User: The target is an ester cyclase from the Terrabacteria group: MGTDIALRFYDVYNRQDVGLLDELLAADYVGEVNGTKIVGAAAAKEFIGAFLAGFPDVQYTVHDVVAQADKVVARWTATATHQGSFAGIEPTGKDVTMLGITIFQVAEGKIRGLWNNWDLFGLLQQLRSS

The starting binder is a nanobody, numbered sequentially along its chain: QVQLVESGGGLVQAGGSLRLSCAASGSISSDNVMGWYRQAPGKQRELVAAINNVGRTFYADSVKGRFTISRDNAKNTVYLQMNSLKPGDTAVYYCNLVGLVGALFVNYWGQGTQVTVSS

Backbone model:
Amino acid sequence: MGTDIALRFYDVYNRQDVGLLDELLAADYVGEVNGTKIVGAAAAKEFIGAFLAGFPDVQYTVHDVVAQADKVVARWTATATHQGSFAGIEPTGKDVTMLGITIFQVAEGKIRGLWNNWDLFGLLQQLRSS
Amino acid sequence: QVQLVESGGGLVQAGGSLRLSCAASGSISSDNVMGWYRQAPGKQRELVAAINNVGRTFYADSVKGRFTISRDNAKNTVYLQMNSLKPGDTAVYYCNLVGLVGALFVNYWGQGTQVTVSS
């Protein structure tokens, strides 16, 4: 079922298992994060791996799921501690909360694409506030 | 690669005004955060103001009410209007951009522009 595959995507973060993307993503996968395309599993692993390097304890919680046709929409929060370098910002030790919505496109038992919008400004402010 | 080019610094009397500009060139995600930091001699670099692509802003308490950050998304340019300048505003002002280039989070800095406020 498409919902199951889309929700397993968050195990990549919650279990720190970027290799799971090889099972979950279609060969022609394209993700869009805040309007930027991330093409293929290798780029997706690089993107998520960089995030996990900064926030190795991140935990996603999915609050709402809406599914129709080949689309699954997840509204989520994620919590983490800033324990490694992220976006050129050295670890601050601060606890952060992130909010977002992801639309997954599921085809033939794989994630073919996603559109993720999340609050980068809010994260940066949490890291840079005194 | 993204490059940041600052302009608009200089020498000004206390109570005066300056407008800083920073143009970003190169390919970067539309959802980026641009801002201004400053560093006075012997002090740590501090965040002055930040703005995202939809106009959400932040200001340090020391400049709130006197400085205004704005941006022109079509030109990828951020501005800092600095009014009621004080000698304590003297610093090198650095443009900053955080966003995505491809799959990578990036954090770019300009080379800085000197602002000197004389009493």

Where does it sit?

Expert: Against the target helices bearing Phe47 and Phe121, nearby strands including Trp118, and the loop holding Phe86 and Ala87. All structures and outcomes here come from a prediction model, and real binding may differ.

User: The first round is N107W in CDR3, where Asn107 rests on target Ala87 and hydrogen-bonds to its backbone. Worth it?

Expert: Probably not; predicted binding falls steeply. No reliable pose emerges, perhaps because tryptophan is too bulky beside that loop.

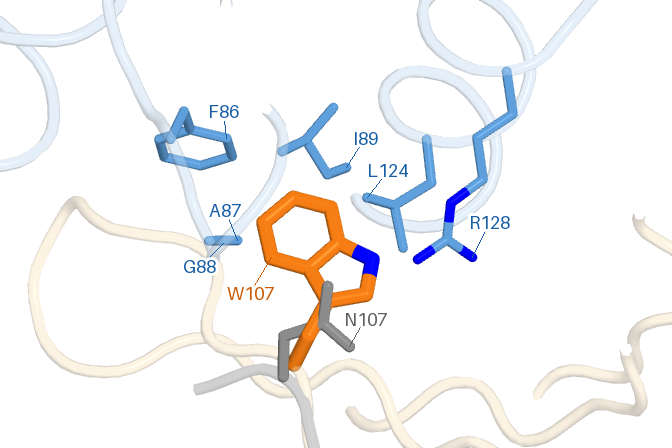
N107W overlaid on the earlier pose near target Ala87 and Gly88, with the old side chain gray, the new orange and target residues blue. Only one of the repeated predictions is pictured each time, with dashes for its possible hydrogen bonds; the text counts only contacts that most of the models share.

User: Next come V33W, F58V and F105Y. Binder Val33 (CDR1) touches target Phe121 and Leu124, Phe58 (CDR2) touches Gln125, and Phe105 (CDR3) meets Phe47, Phe86, Ala87 and Trp118. Would skipping this trio mean missing a better binder?

Expert: No, predicted binding declines sharply. The model cannot place this variant with confidence, and no single substitution can be blamed.

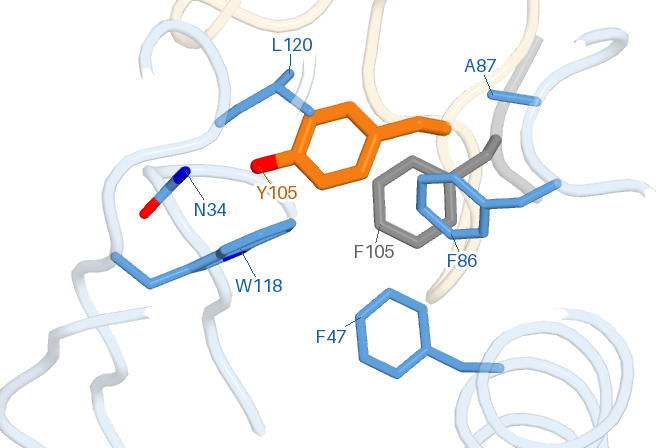
F105Y overlaid on the earlier pose, among target Phe47, Phe86 and Trp118.

User: Characterise N107G, which removes the side chain lying against target Ala87.

Expert: Favourable: predicted binding improves, making this the current lead. Gly107 hydrogen-bonds to Ala87 backbone to backbone. Binder Ala50, Ala103 and Phe105 gain contacts with target Phe121, Glu46 and Leu120, respectively, suggesting that glycine lets the nanobody settle closer.

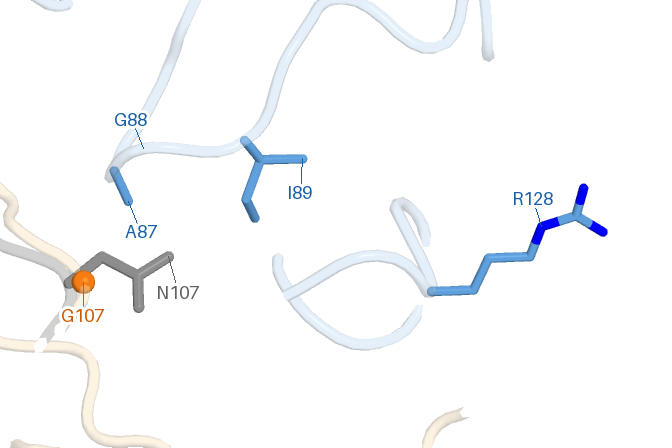
N107G beside target Ala87 and Gly88.

User: Arg56 in CDR2 forms a salt bridge with target Asp119 and leans on Phe121. Does R56N strengthen binding over the current lead?

Expert: No, modelled binding weakens greatly. Asn56 keeps the Phe121 contact but loses the bridge, and small packing gains elsewhere do not compensate. Positive charge near Asp119 probably matters.

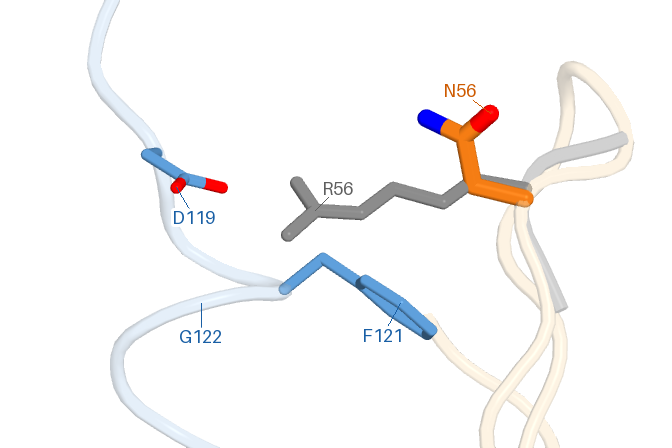
R56N near target Asp119 and Phe121.

User: Asp31 in CDR1 touches and hydrogen-bonds to target Asn34. Suppose D31Q were present. Would the binder be poorer?

Expert: Yes, it is predicted to be poorer. Gln31 still touches Asn34, now bonding to its backbone. The longer side chain may fit less well, though the contacts leave the cause unclear.

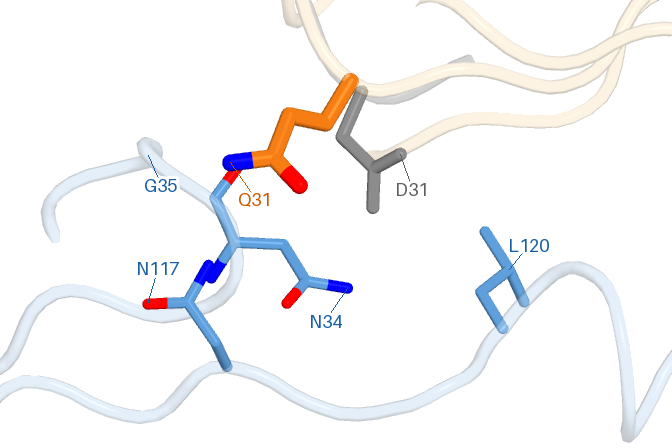
D31Q beside target Asn34.

User: In CDR3, Val98 touches target Leu124, Phe105 sits among the target's aromatics, and Gly107 bonds to Ala87. With V98L, F105N and G107R, is binding tighter or looser than the current lead's?

Expert: Much looser, by prediction, with no dependable pose. Putting polar asparagine into a hydrophobic pocket is a plausible cause, but it is not isolated.

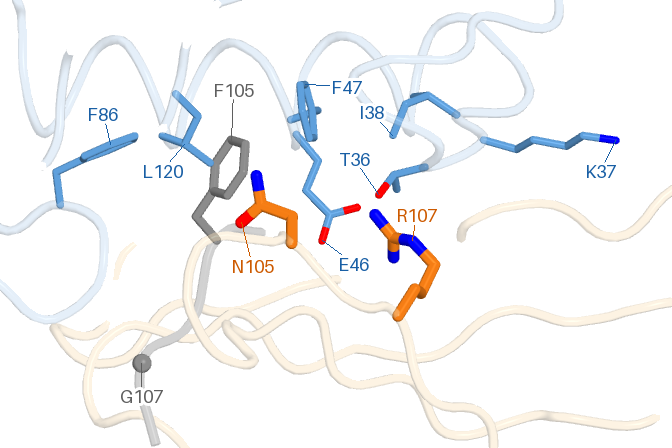
F105N and G107R, with target Phe47, Phe86 and Leu120.

User: What about F105Y alone? Phe105 contacts target Phe47, Phe86, Ala87, Trp118 and Leu120. Worth trying?

Expert: Probably, yes. A gain is predicted, and this becomes the current lead. Tyr105 keeps all those contacts and adds a hydrogen bond to Trp118, so its hydroxyl seems to find a partner without sacrificing ring packing. The earlier trio evidently masked a useful substitution.

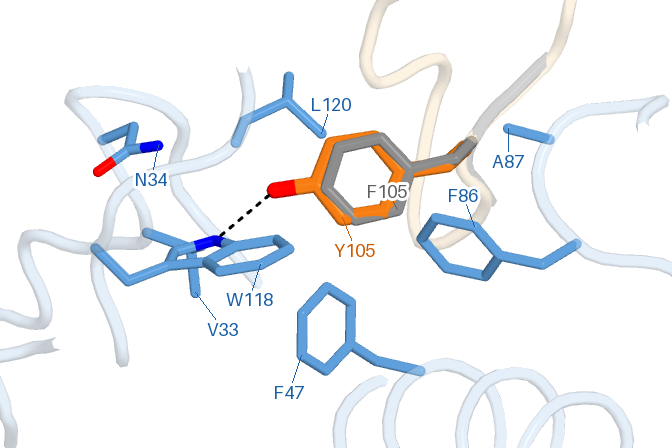
F105Y among target Phe47, Phe86, Trp118 and Leu120.

User: I'm tempted to drop F58E, V101I and V106K. Phe58 now lies against target Phe121 and Gln125; in CDR3, Val101 has no lasting contact and Val106 only grazes Ala87. Would I miss a better binder?

Expert: Yes, predicted binding improves, and all three join the current lead. Glu58 retains the packing and forms a salt bridge with target Arg128, while binder Arg56 gains a hydrogen bond to Gln125. Ile101 and Lys106 remain peripheral. The new charge pair is the likeliest explanation, though Glu58 is never tried alone.

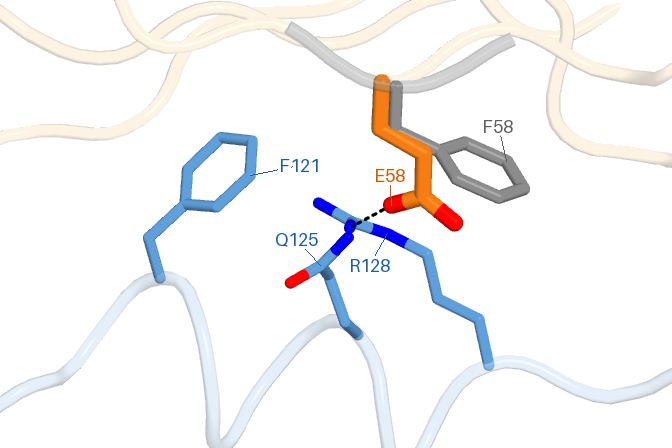
F58E with target Phe121, Gln125 and Arg128.

User: Tyr105 fills the pocket and bonds to target Trp118. Characterise Y105L.

Expert: Strongly unfavourable in the model. Leu105 still reaches Phe86, Ala87 and Leu120 but loses Phe47 and Trp118. Hydrophobicity alone seems insufficient without the ring's reach.

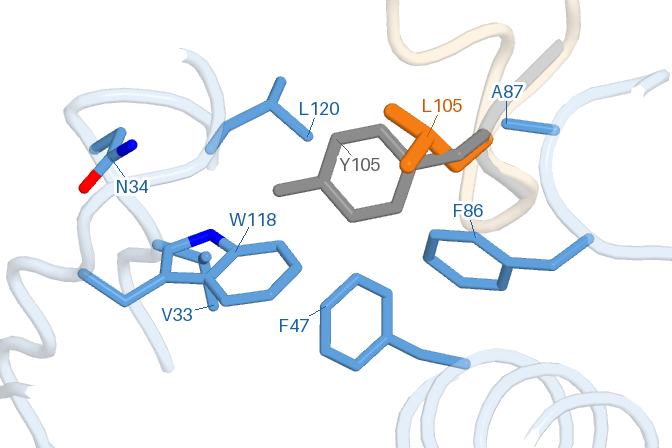
Y105L among target Phe47, Phe86 and Trp118.

User: Ser29 in CDR1 skims target Thr36, while Arg56 and Glu58 pair with Asp119 and Arg128. Do S29N, R56P and E58A together strengthen binding?

Expert: No, computed binding weakens. Asn29 settles against Thr36 and Ala58 keeps its packing, but Pro56 hardly reaches Phe121. Both salt bridges and the bond to Gln125 vanish, which probably outweighs the added contact.

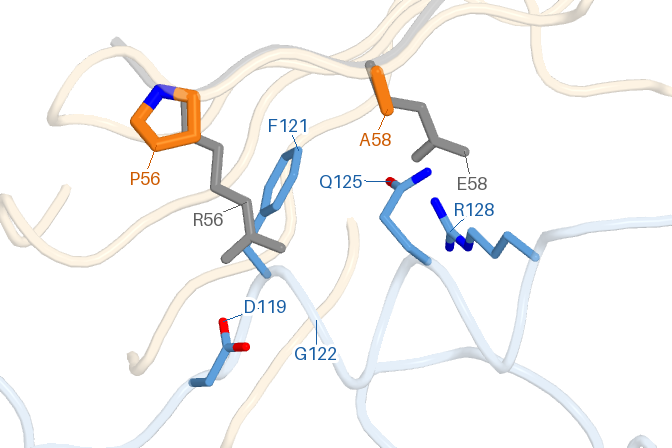
E58A and R56P near target Asp119, Phe121 and Arg128.

User: Thr57 in CDR2 only brushes target Phe121. Would T57F make the binder poorer?

Expert: No, it is expected to be about as good, so the current lead stays. Phe57 is just as marginal, suggesting the ring finds nothing to stack against.

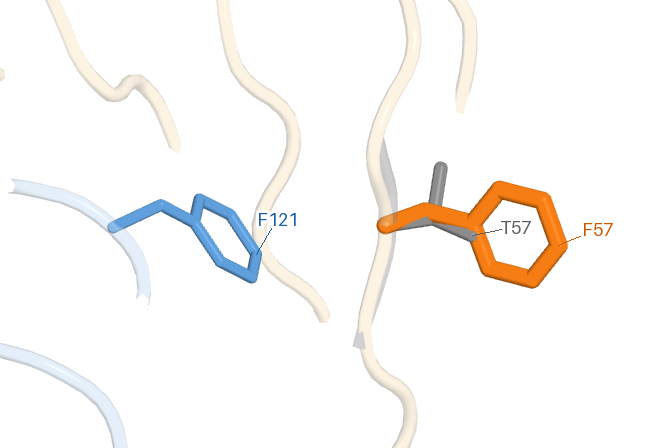
T57F near target Phe121.

User: In CDR3, Leu100 touches target Val33, Thr36 and Phe47, Leu104 touches Glu46, and Lys106 grazes Ala87. Is the L100I, L104Y, K106F variant tighter or looser?

Expert: Far looser, in the prediction. Ile100 and Phe106 keep their predecessors' contacts, but Tyr104 shifts to target Ala50, and binder Ala103 loses Glu46 and Phe47. The larger tyrosine may push the loop off the helix, although any of the three could contribute.

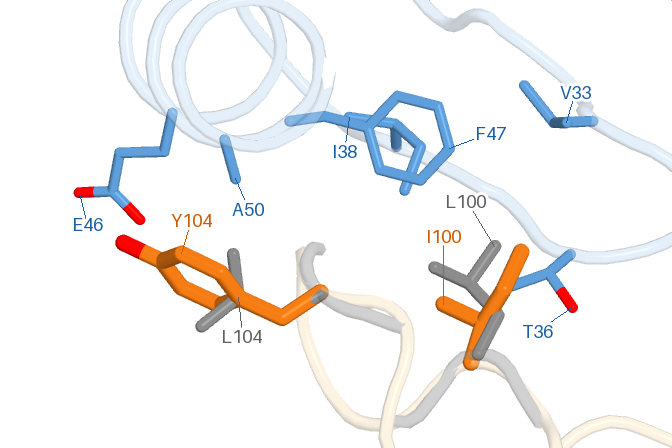
L100I and L104Y near target Thr36, Glu46, Phe47 and Ala50.

User: Consider D31S, R56K and G107Q. Asp31 bonds to target Asn34, Arg56 to Asp119 and Gln125, and Gly107 to Ala87. Worth it?

Expert: Not for binding; little change is expected, and they are not adopted. Ser31 and Lys56 still touch Asn34 and Phe121, respectively, but lose those polar bonds, while Gln107 preserves the backbone bond. Lysine's charge may suffice near Asp119 without a direct bridge, though offsetting effects are possible.

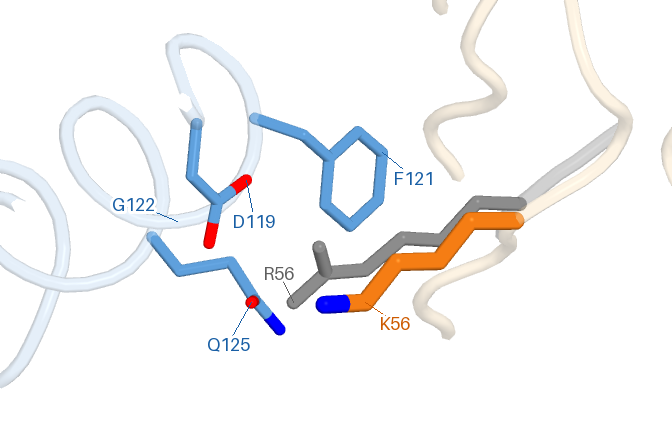
R56K near target Asp119, Phe121 and Gln125.

User: Ile51 in CDR2 hardly touches target Phe121. Would leaving out I51V cost me a better binder?

Expert: No, predicted binding is about the same, and Ile51 stays. Valine is equally remote, so the lost carbon probably does little at the interface.

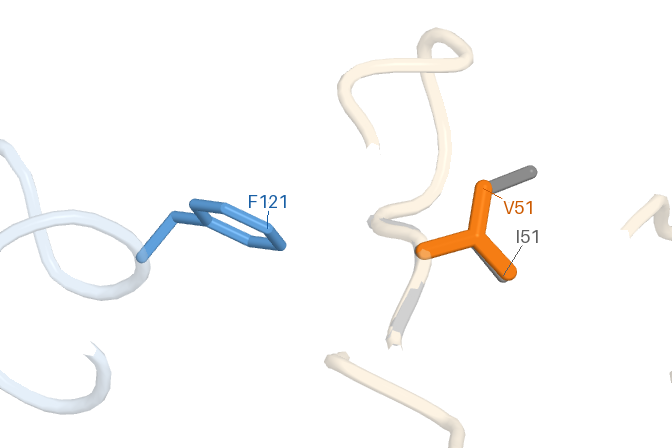
I51V near target Phe121.

User: Asn52 in CDR2 rests against target Phe121. Characterise N52G.

Expert: Neutral: modelled binding is essentially unaltered, and the current lead stands. Gly52 gives up most of that contact, perhaps tolerably because other binder residues still surround Phe121.

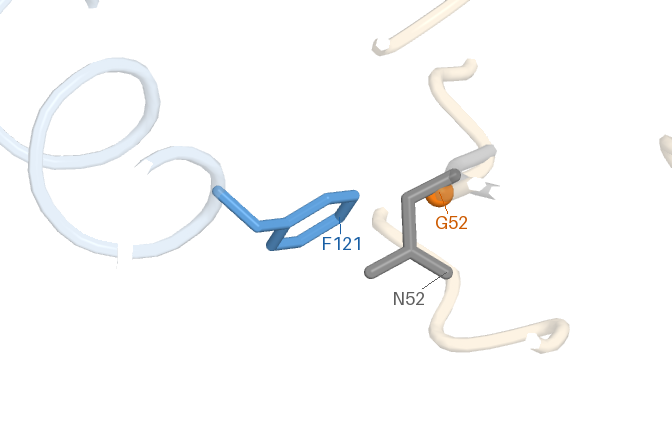
N52G near target Phe121.

User: Arg56 pairs with target Asp119, Thr57 brushes Phe121, and Tyr105 occupies the aromatic pocket. Do R56E, T57W and Y105M bring stronger binding?

Expert: No, predicted binding drops heavily. Glu56 puts a negative charge beside Asp119, Trp57 stays marginal, and Met105 loses Phe47 and Trp118 as leucine did. Repulsion and poorer pocket filling probably both contribute.

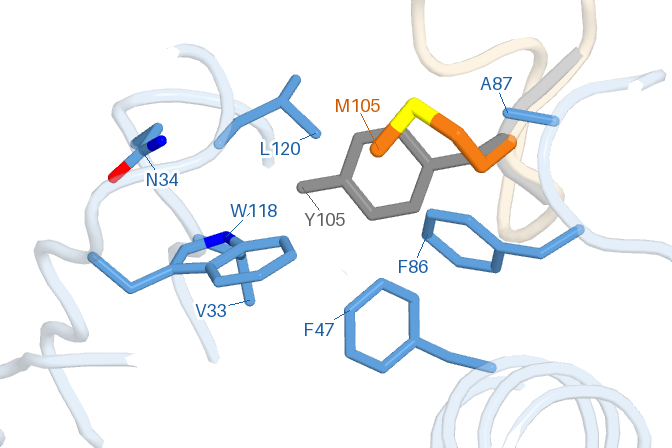
Y105M among target Phe47, Phe86 and Trp118.

User: Which design comes out best?

Expert: The one carrying F58E, V101I, F105Y, V106K and N107G. It is predicted to bind far better than the start, with a confidently modelled interface: QVQLVESGGGLVQAGGSLRLSCAASGSISSDNVMGWYRQAPGKQRELVAAINNVGRTEYADSVKGRFTISRDNAKNTVYLQMNSLKPGDTAVYYCNLVGLIGALYKGYWGQGTQVTVSS

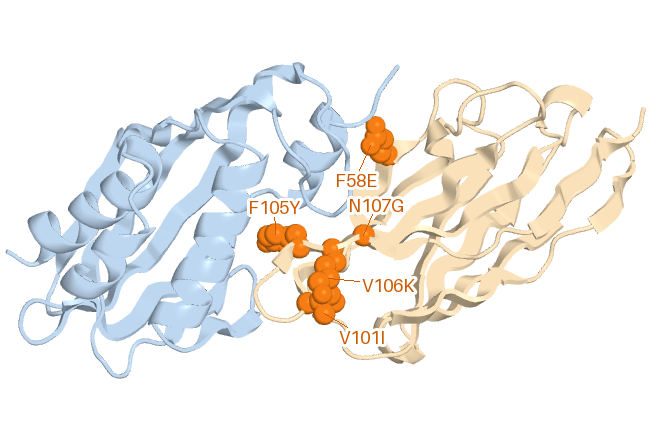
The final complex, with the target pale blue, the binder pale orange and side chains that differ from the start as orange spheres.

User: So what does this target want?

Expert: The predictions favour an aromatic at binder position 105, preferably tyrosine, reaching target Phe47 and Trp118. In CDR2, they favour a positive residue at 56 near target Asp119 and probably a negative one at 58 facing Arg128. Position 107 should preserve the bond to the backbone of target Ala87: glycine does well, and glutamine appears tolerable in combination.

Binder Val33, Val98, Leu100, Ala103 and Leu104 supply the surrounding nonpolar packing, while 51, 52 and 57 accept the substitutions tried without gain. The predictions argue against tryptophan at 107, glutamine at 31, a non-aromatic residue at 105, and losing the positive charge at 56.